# Designing a minibinder against CyaY, substitution by substitution

The target is CyaY from Alphaproteobacteria, an iron donor protein of the frataxin family. The site is a face of its β-sheet and the adjoining loops, where hydrophobic side chains lie among charged ones.

Target sequence: MKDNLKNIAQKTLDDFFSLIEENYEEFDVDFEEEVLKFEKDDQIYILSFHEPTSQIWLSSPISGAHHFELKDKNNSKSWFSTRDLKLNLYDLILNEINK

The starting design is a helical minibinder of 64 residues: MNMSLEEVEEKFPEYSEEIKEFLEKQGETSEAKKMAFFMMVWHYAKAKGISFEEALEILKKEAQ

Predicted structure:
């Protein structure tokens, strides 16, 4: 169970690494020890998986700290904020870095 | 880069040790993940307009 969730989280981080590296050249991207960091100027985004809570954690220089849990809705699995059940991980990041 | 994560940690060494101890109690020994949590507290404090100490207490509670 935990290994499957960790694998799903790892793939999510891998997907973001590829997305940022390929499409957002203004960002410097580092992926070490299961922590994805991408930054431009003084703005640093950090994405990681926290095993004890089974959450993806996001640190945003704009919106602060977010915890995401994997949810199964409409036969689709997505990461949603624990504080705002309508806030999707992909939407939050893309809305912020596309501005 | 104006300020590295290392520079941030040097500015707030007392909180860096507290974060290290907290995460080690959860079985997390990765230096990258310790830095990630430190930056999460920093960003949360700025976004909410509260002190680093207040943000740290909130995020520690949520991480349990």
């Amino acid at each position: 169970m935990k290994d499957n969730l960790k694998n799903i989280a790892q793939k999510t981080l891998d997907d973001f690494f590829s997305l940022i590296e390929e499409n957002y050249e203004e960002f410097d991207v580092d992926f070490e020890e299961e922590v994805l960091k991408f930054e431009k100027d003084d703005q640093i985004y950090i994405l990681s998986f926290h095993e004890p809570t089974s959450q993806i954690w996001l640190s945003s220089p704009i919106s602060g700290a977010h915890h995401f849990e994997l949810k199964d809705k409409n036969n689709s699995k997505s990461w949603f904020s624990t504080r705002d059940l309508k806030l999707n991980l992909y939407d939050l990041i893309l809305n912020e870095i596309n501005k | 880069m104006n300020m590295s994560l290392e520079e941030v940690e040097e500015k707030f060494p007392e909180y860096s040790e507290e974060i290290k101890e907290f995460l080690e109690k959860q079985g997390e020994t990765s230096e990258a993940k310790k830095m990630a949590f430190f930056m999460m507290v920093w960003h949360y404090a700025k976004a909410k307009g509260i002190s680093f100490e207040e943000a740290l207490e909130i995020l520690k509670k949520e991480a349990q």

All structures and binding effects here come from computer modelling, not from measurement. Each candidate is compared with the parent, the best design so far, and replaces it only by ranking better.

## Ala47→Lys

The binder's Ala47, in helix 3, only grazes the target loop of Ile62, Ser63 and Gly64. What does a long lysine do there? Computed binding stays about level. Lys47 rests against Ser63 and Gly64, but two contacts elsewhere disappear, perhaps cancelling any benefit.

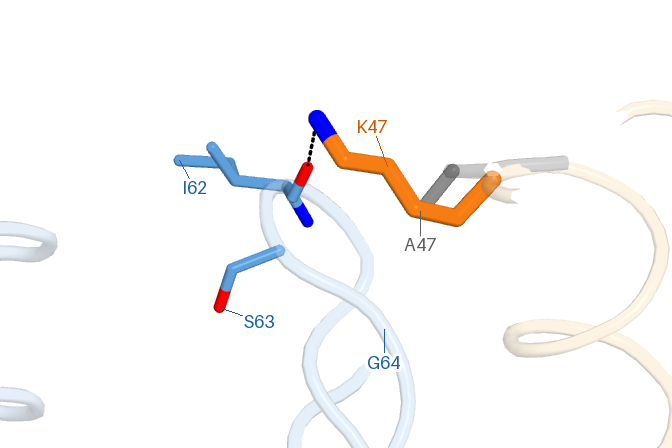
Ala47→Lys beside target Ile62, Ser63 and Gly64, with the old side chain in gray, the new one in orange and target residues in blue. Here and below, any dashes link polar atoms that lie close in one sampled model; the text counts only contacts that most of the models share.

## Ser30→Lys

Ser30, in a binder loop, hydrogen-bonds to target Glu33. Can lysine take over? The substitution is predicted to impair binding severely. No reliable pose emerges, so its contacts are unknown. The loop may need a small residue here, even beside an acidic partner.

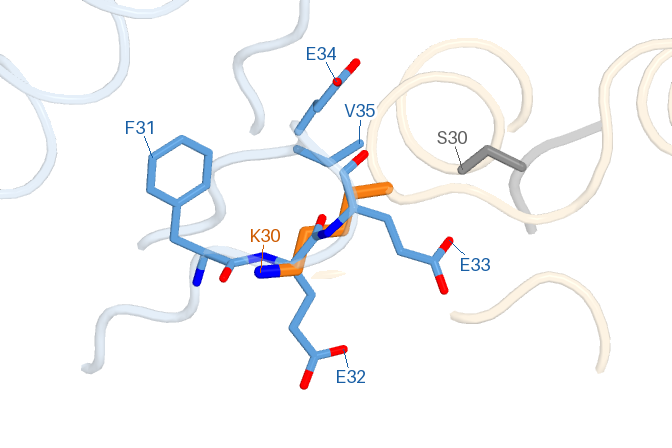
Ser30→Lys, laid onto the parent's pose, near target Glu32, Glu33 and Glu34.

## Met1→Ile

The binder's Met1 has no stable contact with the target. Does isoleucine make a difference? The candidate ranks about the same. Ile1 finds no steady partner either, as might be expected at a chain end.

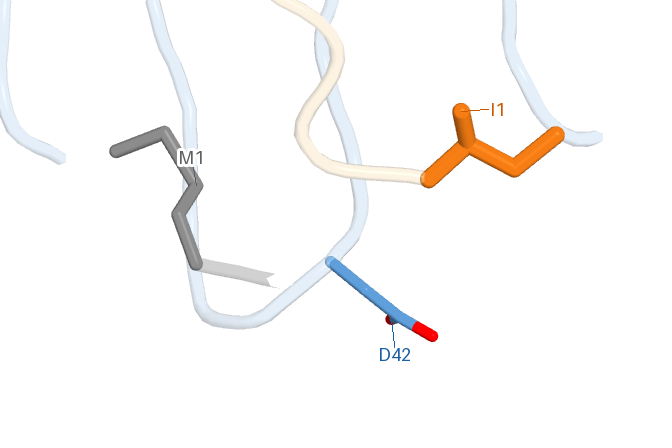
Met1→Ile near target Asp42, with the old binder laid onto the new pose.

## Trp42→Tyr

Trp42, in the binder's helix 3, also lacks a lasting target contact. Does a smaller aromatic ring matter? Computed binding goes up, and this candidate becomes the parent. Tyr42 stays off the target too, so contacts do not explain the gain. An effect on the binder's own packing is possible.

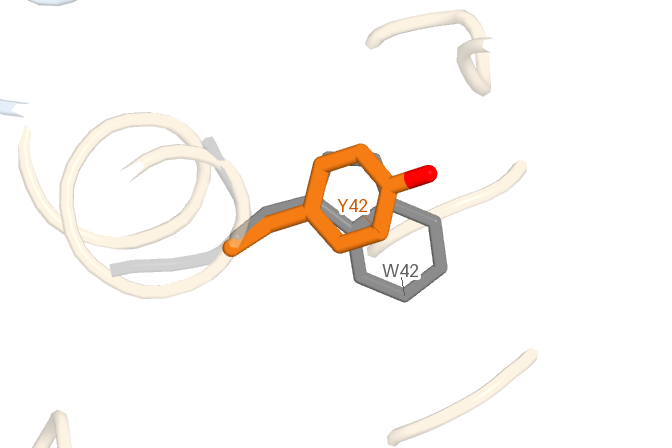
Trp42→Tyr, with no target residue close enough to be drawn.

## Glu62→Asp

In helix 4, the binder's Glu62 lies against target His67 and forms a salt bridge with Arg83. What happens with the same charge on a shorter side chain? The candidate ranks worse. Asp62 keeps both interactions, but binder Met40 loses touch with target Ser59. The shorter reach may strain the fit, and aspartate is also a poorer helix former.

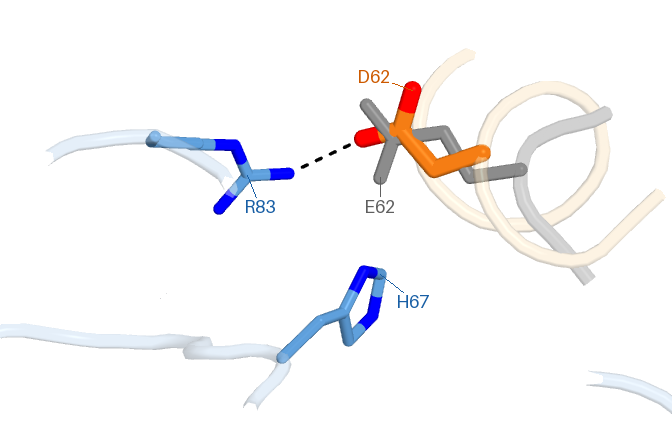
Glu62→Asp with target His67 and Arg83.

## Ala32→Pro + Leu59→Glu

Binder Ala32, early in helix 3, touches target Glu33 and Val35 and makes a backbone hydrogen bond to Glu33. Binder Leu59, in helix 4, sits against target Ala65. How do proline and glutamate fare together? Predicted binding is essentially unchanged.

Pro32 adds contact with target Glu32 but, having no backbone NH, gives up the hydrogen bond. Glu59 leaves Ala65 to hydrogen-bond with His67 and pair with Arg83, while binder Glu62 slips off His67. The gains and losses may balance.

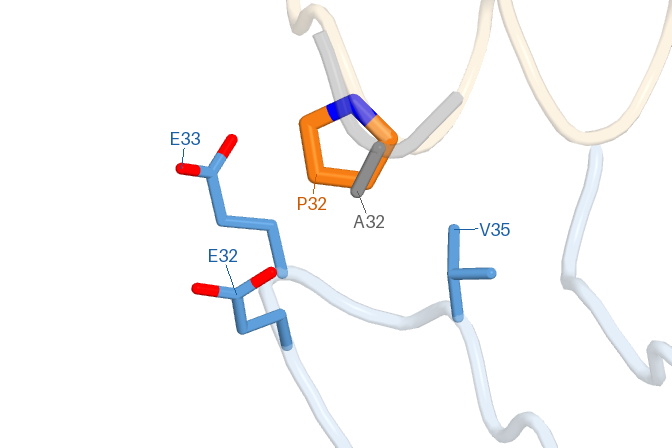
Ala32→Pro with target Glu32, Glu33 and Val35.

## Leu59→Glu

The parent still has Leu59 against target Ala65. What does glutamate do alone? Again, computed binding holds steady. Glu59 engages target His67 and Arg83, and binder Glu62 once more loses His67. An acid seems acceptable here, but the new salt bridge comes at the expense of existing packing.

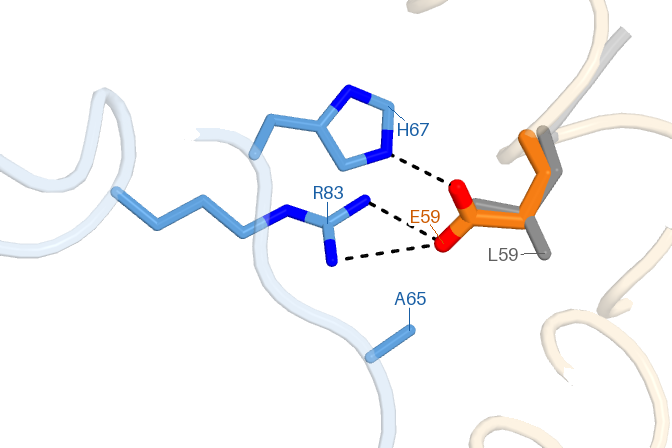
Leu59→Glu with target Ala65, His67 and Arg83.

## Ala63→Leu

Near the end of helix 4, binder Ala63 nestles against target Trp57. How does a larger hydrophobic group fare? It is computed to be unfavorable. Leu63 reaches both Trp57 and His67, but binder Glu62 comes off His67 and binder Lys33 off target Val35. The extra bulk probably displaces the binder from a close fit.

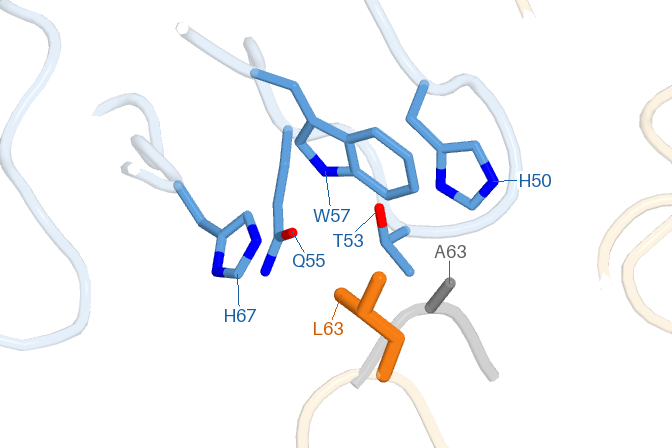
Ala63→Leu among target His50, Trp57 and His67.

## Met1→Ile + Met39→Phe

Binder Met1 has no steady partner, whereas Met39, in helix 3, lies on target Ile44 and Ile46 and makes a backbone hydrogen bond to Ser59. What comes of replacing both methionines? Computed binding goes down.

Ile1 only brushes target Asp42. Phe39 keeps both isoleucines but loses the hydrogen bond, and binder Met40 parts from target His67. Since Met1→Ile was neutral in an earlier parent, suspicion falls on the rigid ring, which may fit less well than flexible methionine.

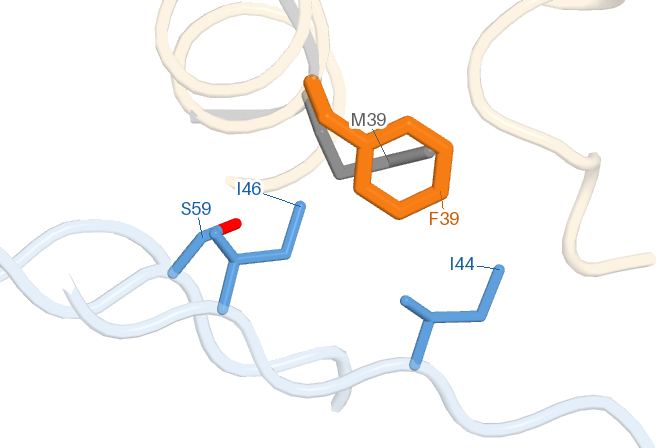
Met39→Phe with target Ile44, Ile46 and Ser59.

## Ala32→Pro

Binder Ala32 contacts target Glu33 and Val35, with its backbone bonded to Glu33. What does proline do by itself? The ranking hardly moves. Pro32 adds contact with target Glu32, but both its own position and binder Ser30 lose their hydrogen bonds to Glu33. Proline is often tolerated at the start of a helix, and its packing may offset those losses.

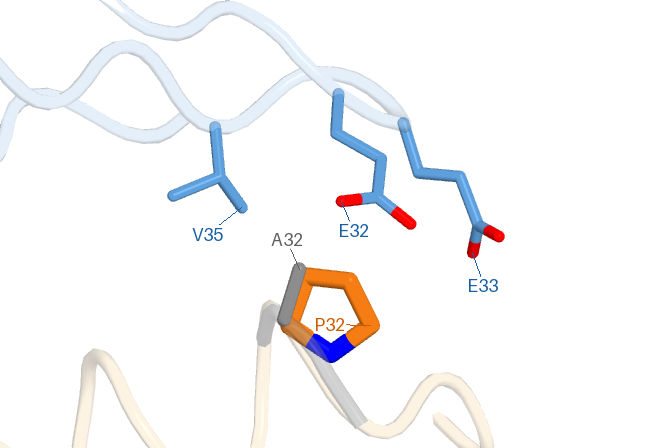
Ala32→Pro on its own, beside target Glu32, Glu33 and Val35.

## Ala32→Glu

Can the same alanine, against target Glu33 and Val35, give way to an acid? The substitution is computed to be roughly neutral. The new glutamate keeps that packing and forms a salt bridge with target Lys37, but also approaches target Glu32. Attraction and repulsion plausibly cancel.

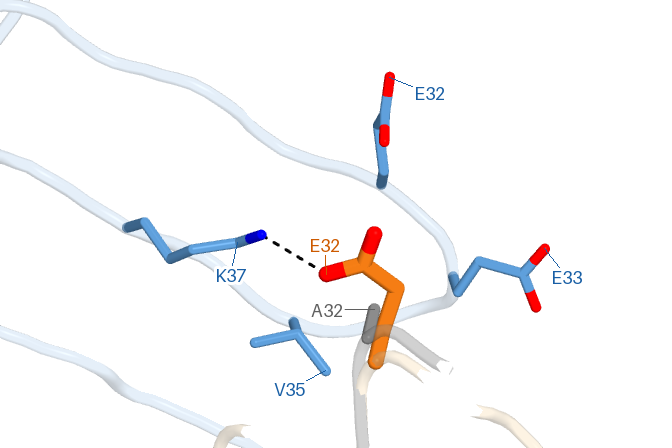
Ala32→Glu among target Glu32, Glu33, Val35 and Lys37.

## Ala47→Leu

Binder Ala47 just skims target Ser63 and Gly64. How does leucine suit this edge? It is predicted to diminish binding. Leu47 meets target Ile62 and Ser63, but the backbone hydrogen bonds from binder Ala32 to target Glu33 and from binder Met39 to target Ser59 vanish. Flexible lysine was tolerated here, so branched leucine may be harder to fit without shifting helix 3.

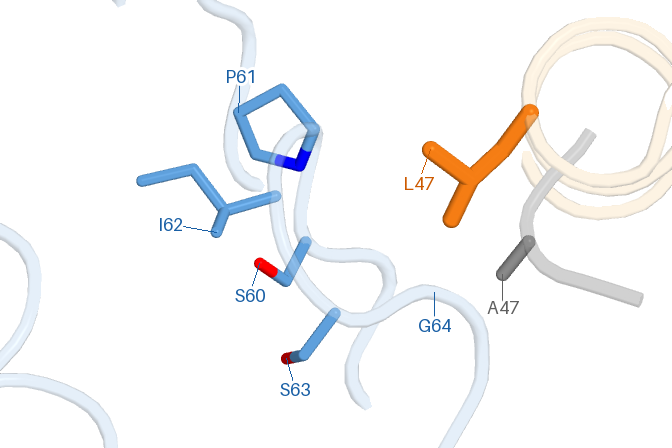
Ala47→Leu beside the target loop from Ser60 to Gly64.

## Gln26→Tyr

Gln26, in the binder's helix 2, hydrogen-bonds to target His50 and leans on Pro52. Can tyrosine fill both roles? The candidate ranks worse. Tyr26 keeps only the Pro52 contact, while His50 bonds instead to binder Glu28 and the backbone of Ala63. Glutamine's amide probably suits this spot better than those replacements do.

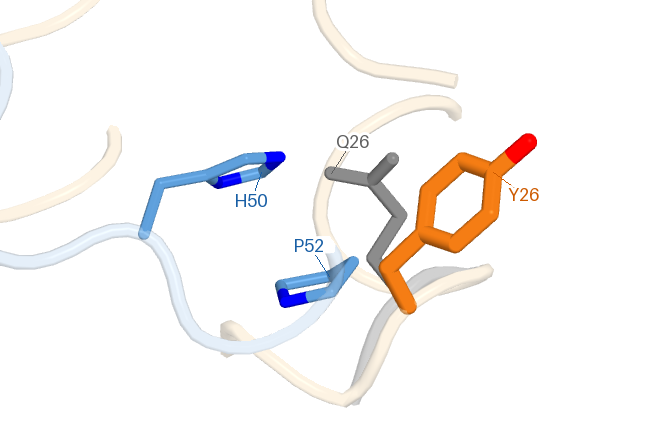
Gln26→Tyr with target His50 and Pro52.

## Met39→Ile + Glu62→Lys

Binder Met39 touches target Ile44 and Ile46, with a backbone bond to Ser59. Binder Glu62 contacts target His67 and pairs with Arg83. What follows from a branched side chain at one position and a reversed charge at the other? Computed binding falls sharply.

Ile39 retains only Ile46. Lys62 still touches His67, but places a positive charge beside Arg83. Repulsion and lost contacts could both contribute, and neither substitution is tested alone.

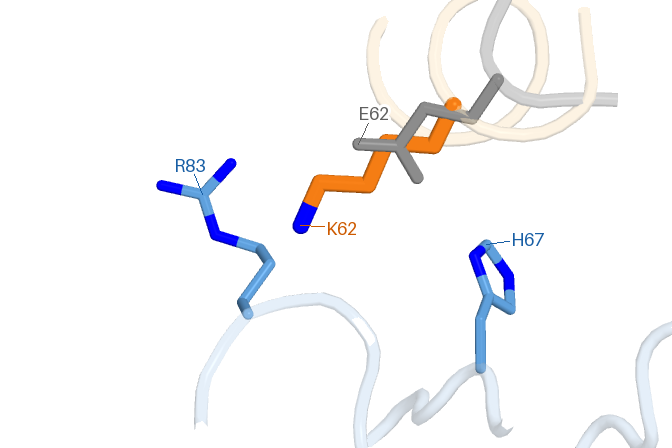
Glu62→Lys with target His67 and Arg83.

## Glu9→Asp + His43→Asn

Binder Glu9, in helix 1, has no regular target contact. His43, in helix 3, hydrogen-bonds to target Ser59 and lies against Ser60, Pro61 and Gly64. What do smaller residues do at both? The pair is predicted to impair binding.

Asp9 remains away from the target. Asn43 preserves the hydrogen bond and the Ser60 contact but loses Pro61 and Gly64. The histidine ring may be needed to cover this loop, though an effect of Asp9 cannot be excluded.

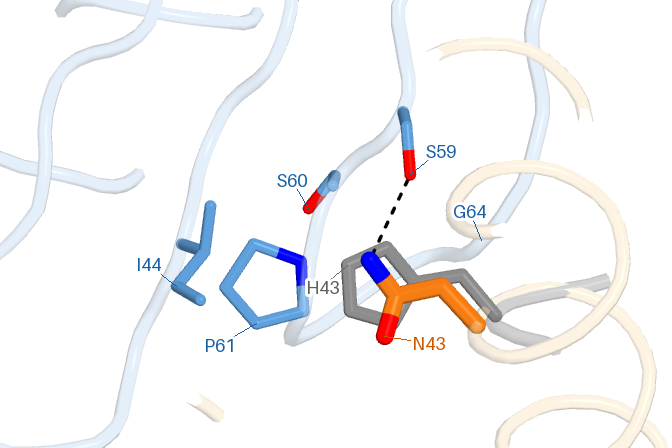
His43→Asn with target Ser59, Ser60, Pro61 and Gly64.

## Leu59→Lys

Binder Leu59 rests on target Ala65. How does a positive charge fare here? It is computed to be strongly unfavorable. Lys59 hydrogen-bonds to target His67 but sits near Arg83, and binder Gln26 loses both His50 and Pro52. Glutamate also bonded to His67 and was tolerated, which points to repulsion from Arg83 as the likely cause.

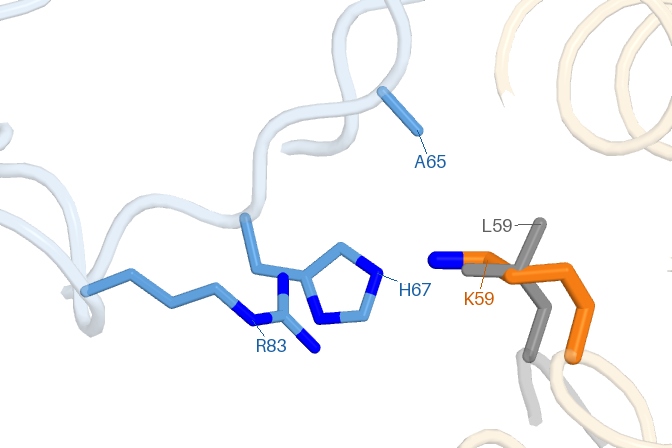
Leu59→Lys with target Ala65, His67 and Arg83.

## Leu5→Glu

Leu5, in the binder's helix 1, has no consistent target contact. What does an acid do in its place? It is predicted to boost binding, and this candidate is the new parent.

Glu5 forms a salt bridge with target Lys37 and lies against both Lys37 and Ile44, while binder His43 also gains contact with Ile44. Unlike glutamate at position 32, it reaches the lysine with no close like charge, which may explain the difference.

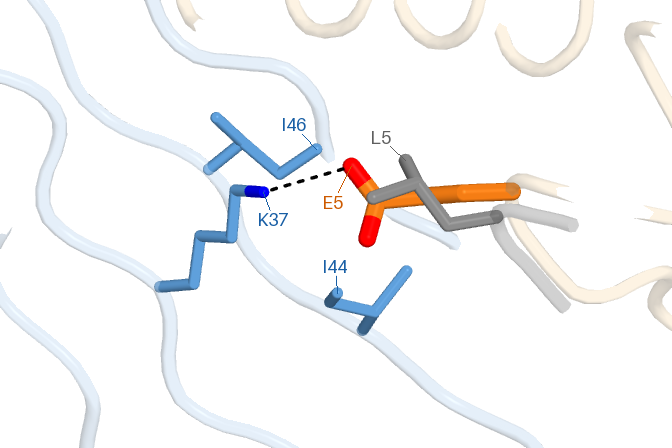
Leu5→Glu with target Lys37, Ile44 and Ile46.

## Lys33→Glu

Binder Lys33, in helix 3, forms a salt bridge with target Glu34, touches Val35 and hydrogen-bonds to the backbone of Phe49. What if its charge is reversed? Computed binding goes down. All three interactions disappear, leaving the new glutamate near Glu34, and binder Met40 loses its backbone bond to target Ser59 and its contact with His67. This acidic edge appears to call for a positive hydrogen-bond donor.

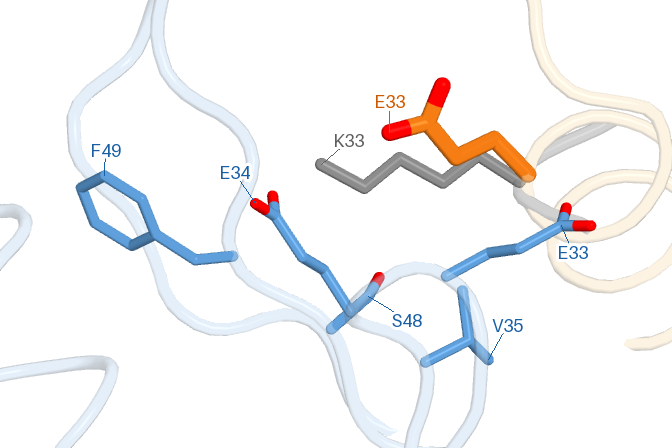
Lys33→Glu near target Glu34, Val35 and Phe49.

## Ala32→Pro + Tyr44→Ala

In this parent, binder Ala32 touches target Glu33 and Val35, and binder Tyr44, in helix 3, lies on target Ala65. What happens with proline at the first and alanine at the second? The candidate ranks better, and both substitutions are kept.

Pro32 adds contact with target Glu32, while Ala44 only brushes Gly64 and Ala65. Removing the ring might let the helix settle more comfortably, but the contacts give no clear explanation. Proline was neutral in an earlier parent and Tyr44→Ala is never tested alone, so the gain belongs to the pair.

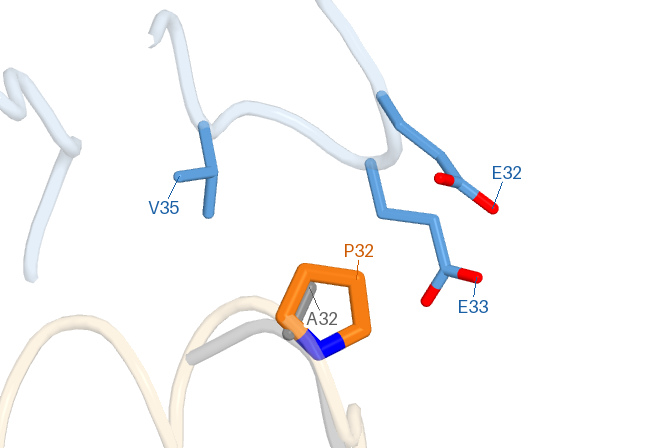
Ala32→Pro, from the paired substitution, with target Glu32, Glu33 and Val35.

## The resulting design

The best design carries Leu5→Glu + Ala32→Pro + Trp42→Tyr + Tyr44→Ala. It ranks far better than the start, and its interface is predicted with confidence.

Final sequence: MNMSEEEVEEKFPEYSEEIKEFLEKQGETSEPKKMAFFMMVYHAAKAKGISFEEALEILKKEAQ

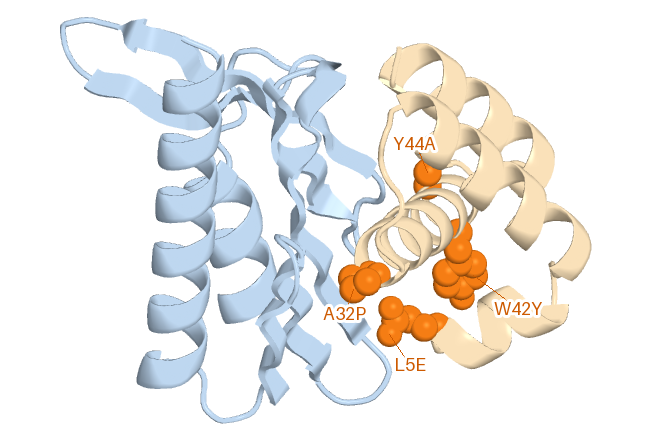
The final complex, with the target in pale blue, the binder in pale orange and side chains that differ from the start as orange spheres.

## What CyaY wants from a binder

The predictions favor a hydrophobic center supplied largely by helix 3. Binder Phe37 and Met40 cover target Trp57, with a small Ala63 alongside, though the first two were never varied. Flexible Met39 lies on target Ile46, and His43 combines a hydrogen bond to target Ser59 with packing on the following loop.

Around that center, the predictions favor matched charges: binder Glu5 for target Lys37, binder Lys33 for target Glu34, and binder Glu62, rather than aspartate, for target Arg83. Binder Gln26 and Ser30 supply hydrogen bonds to target His50 and Glu33. Position 59 accepts leucine or glutamate, and position 32 accepts alanine, proline or glutamate. Pro32 with Ala44 is favored as a pair, as is Tyr42 by itself away from the interface.

The modelling argues against positive charge near target Arg83, an acid at binder position 33, lysine at 30, tyrosine at 26, leucine at 47 or 63, and probably phenylalanine at 39. On this surface, an added contact seems worthwhile mainly when it leaves the existing ones in place.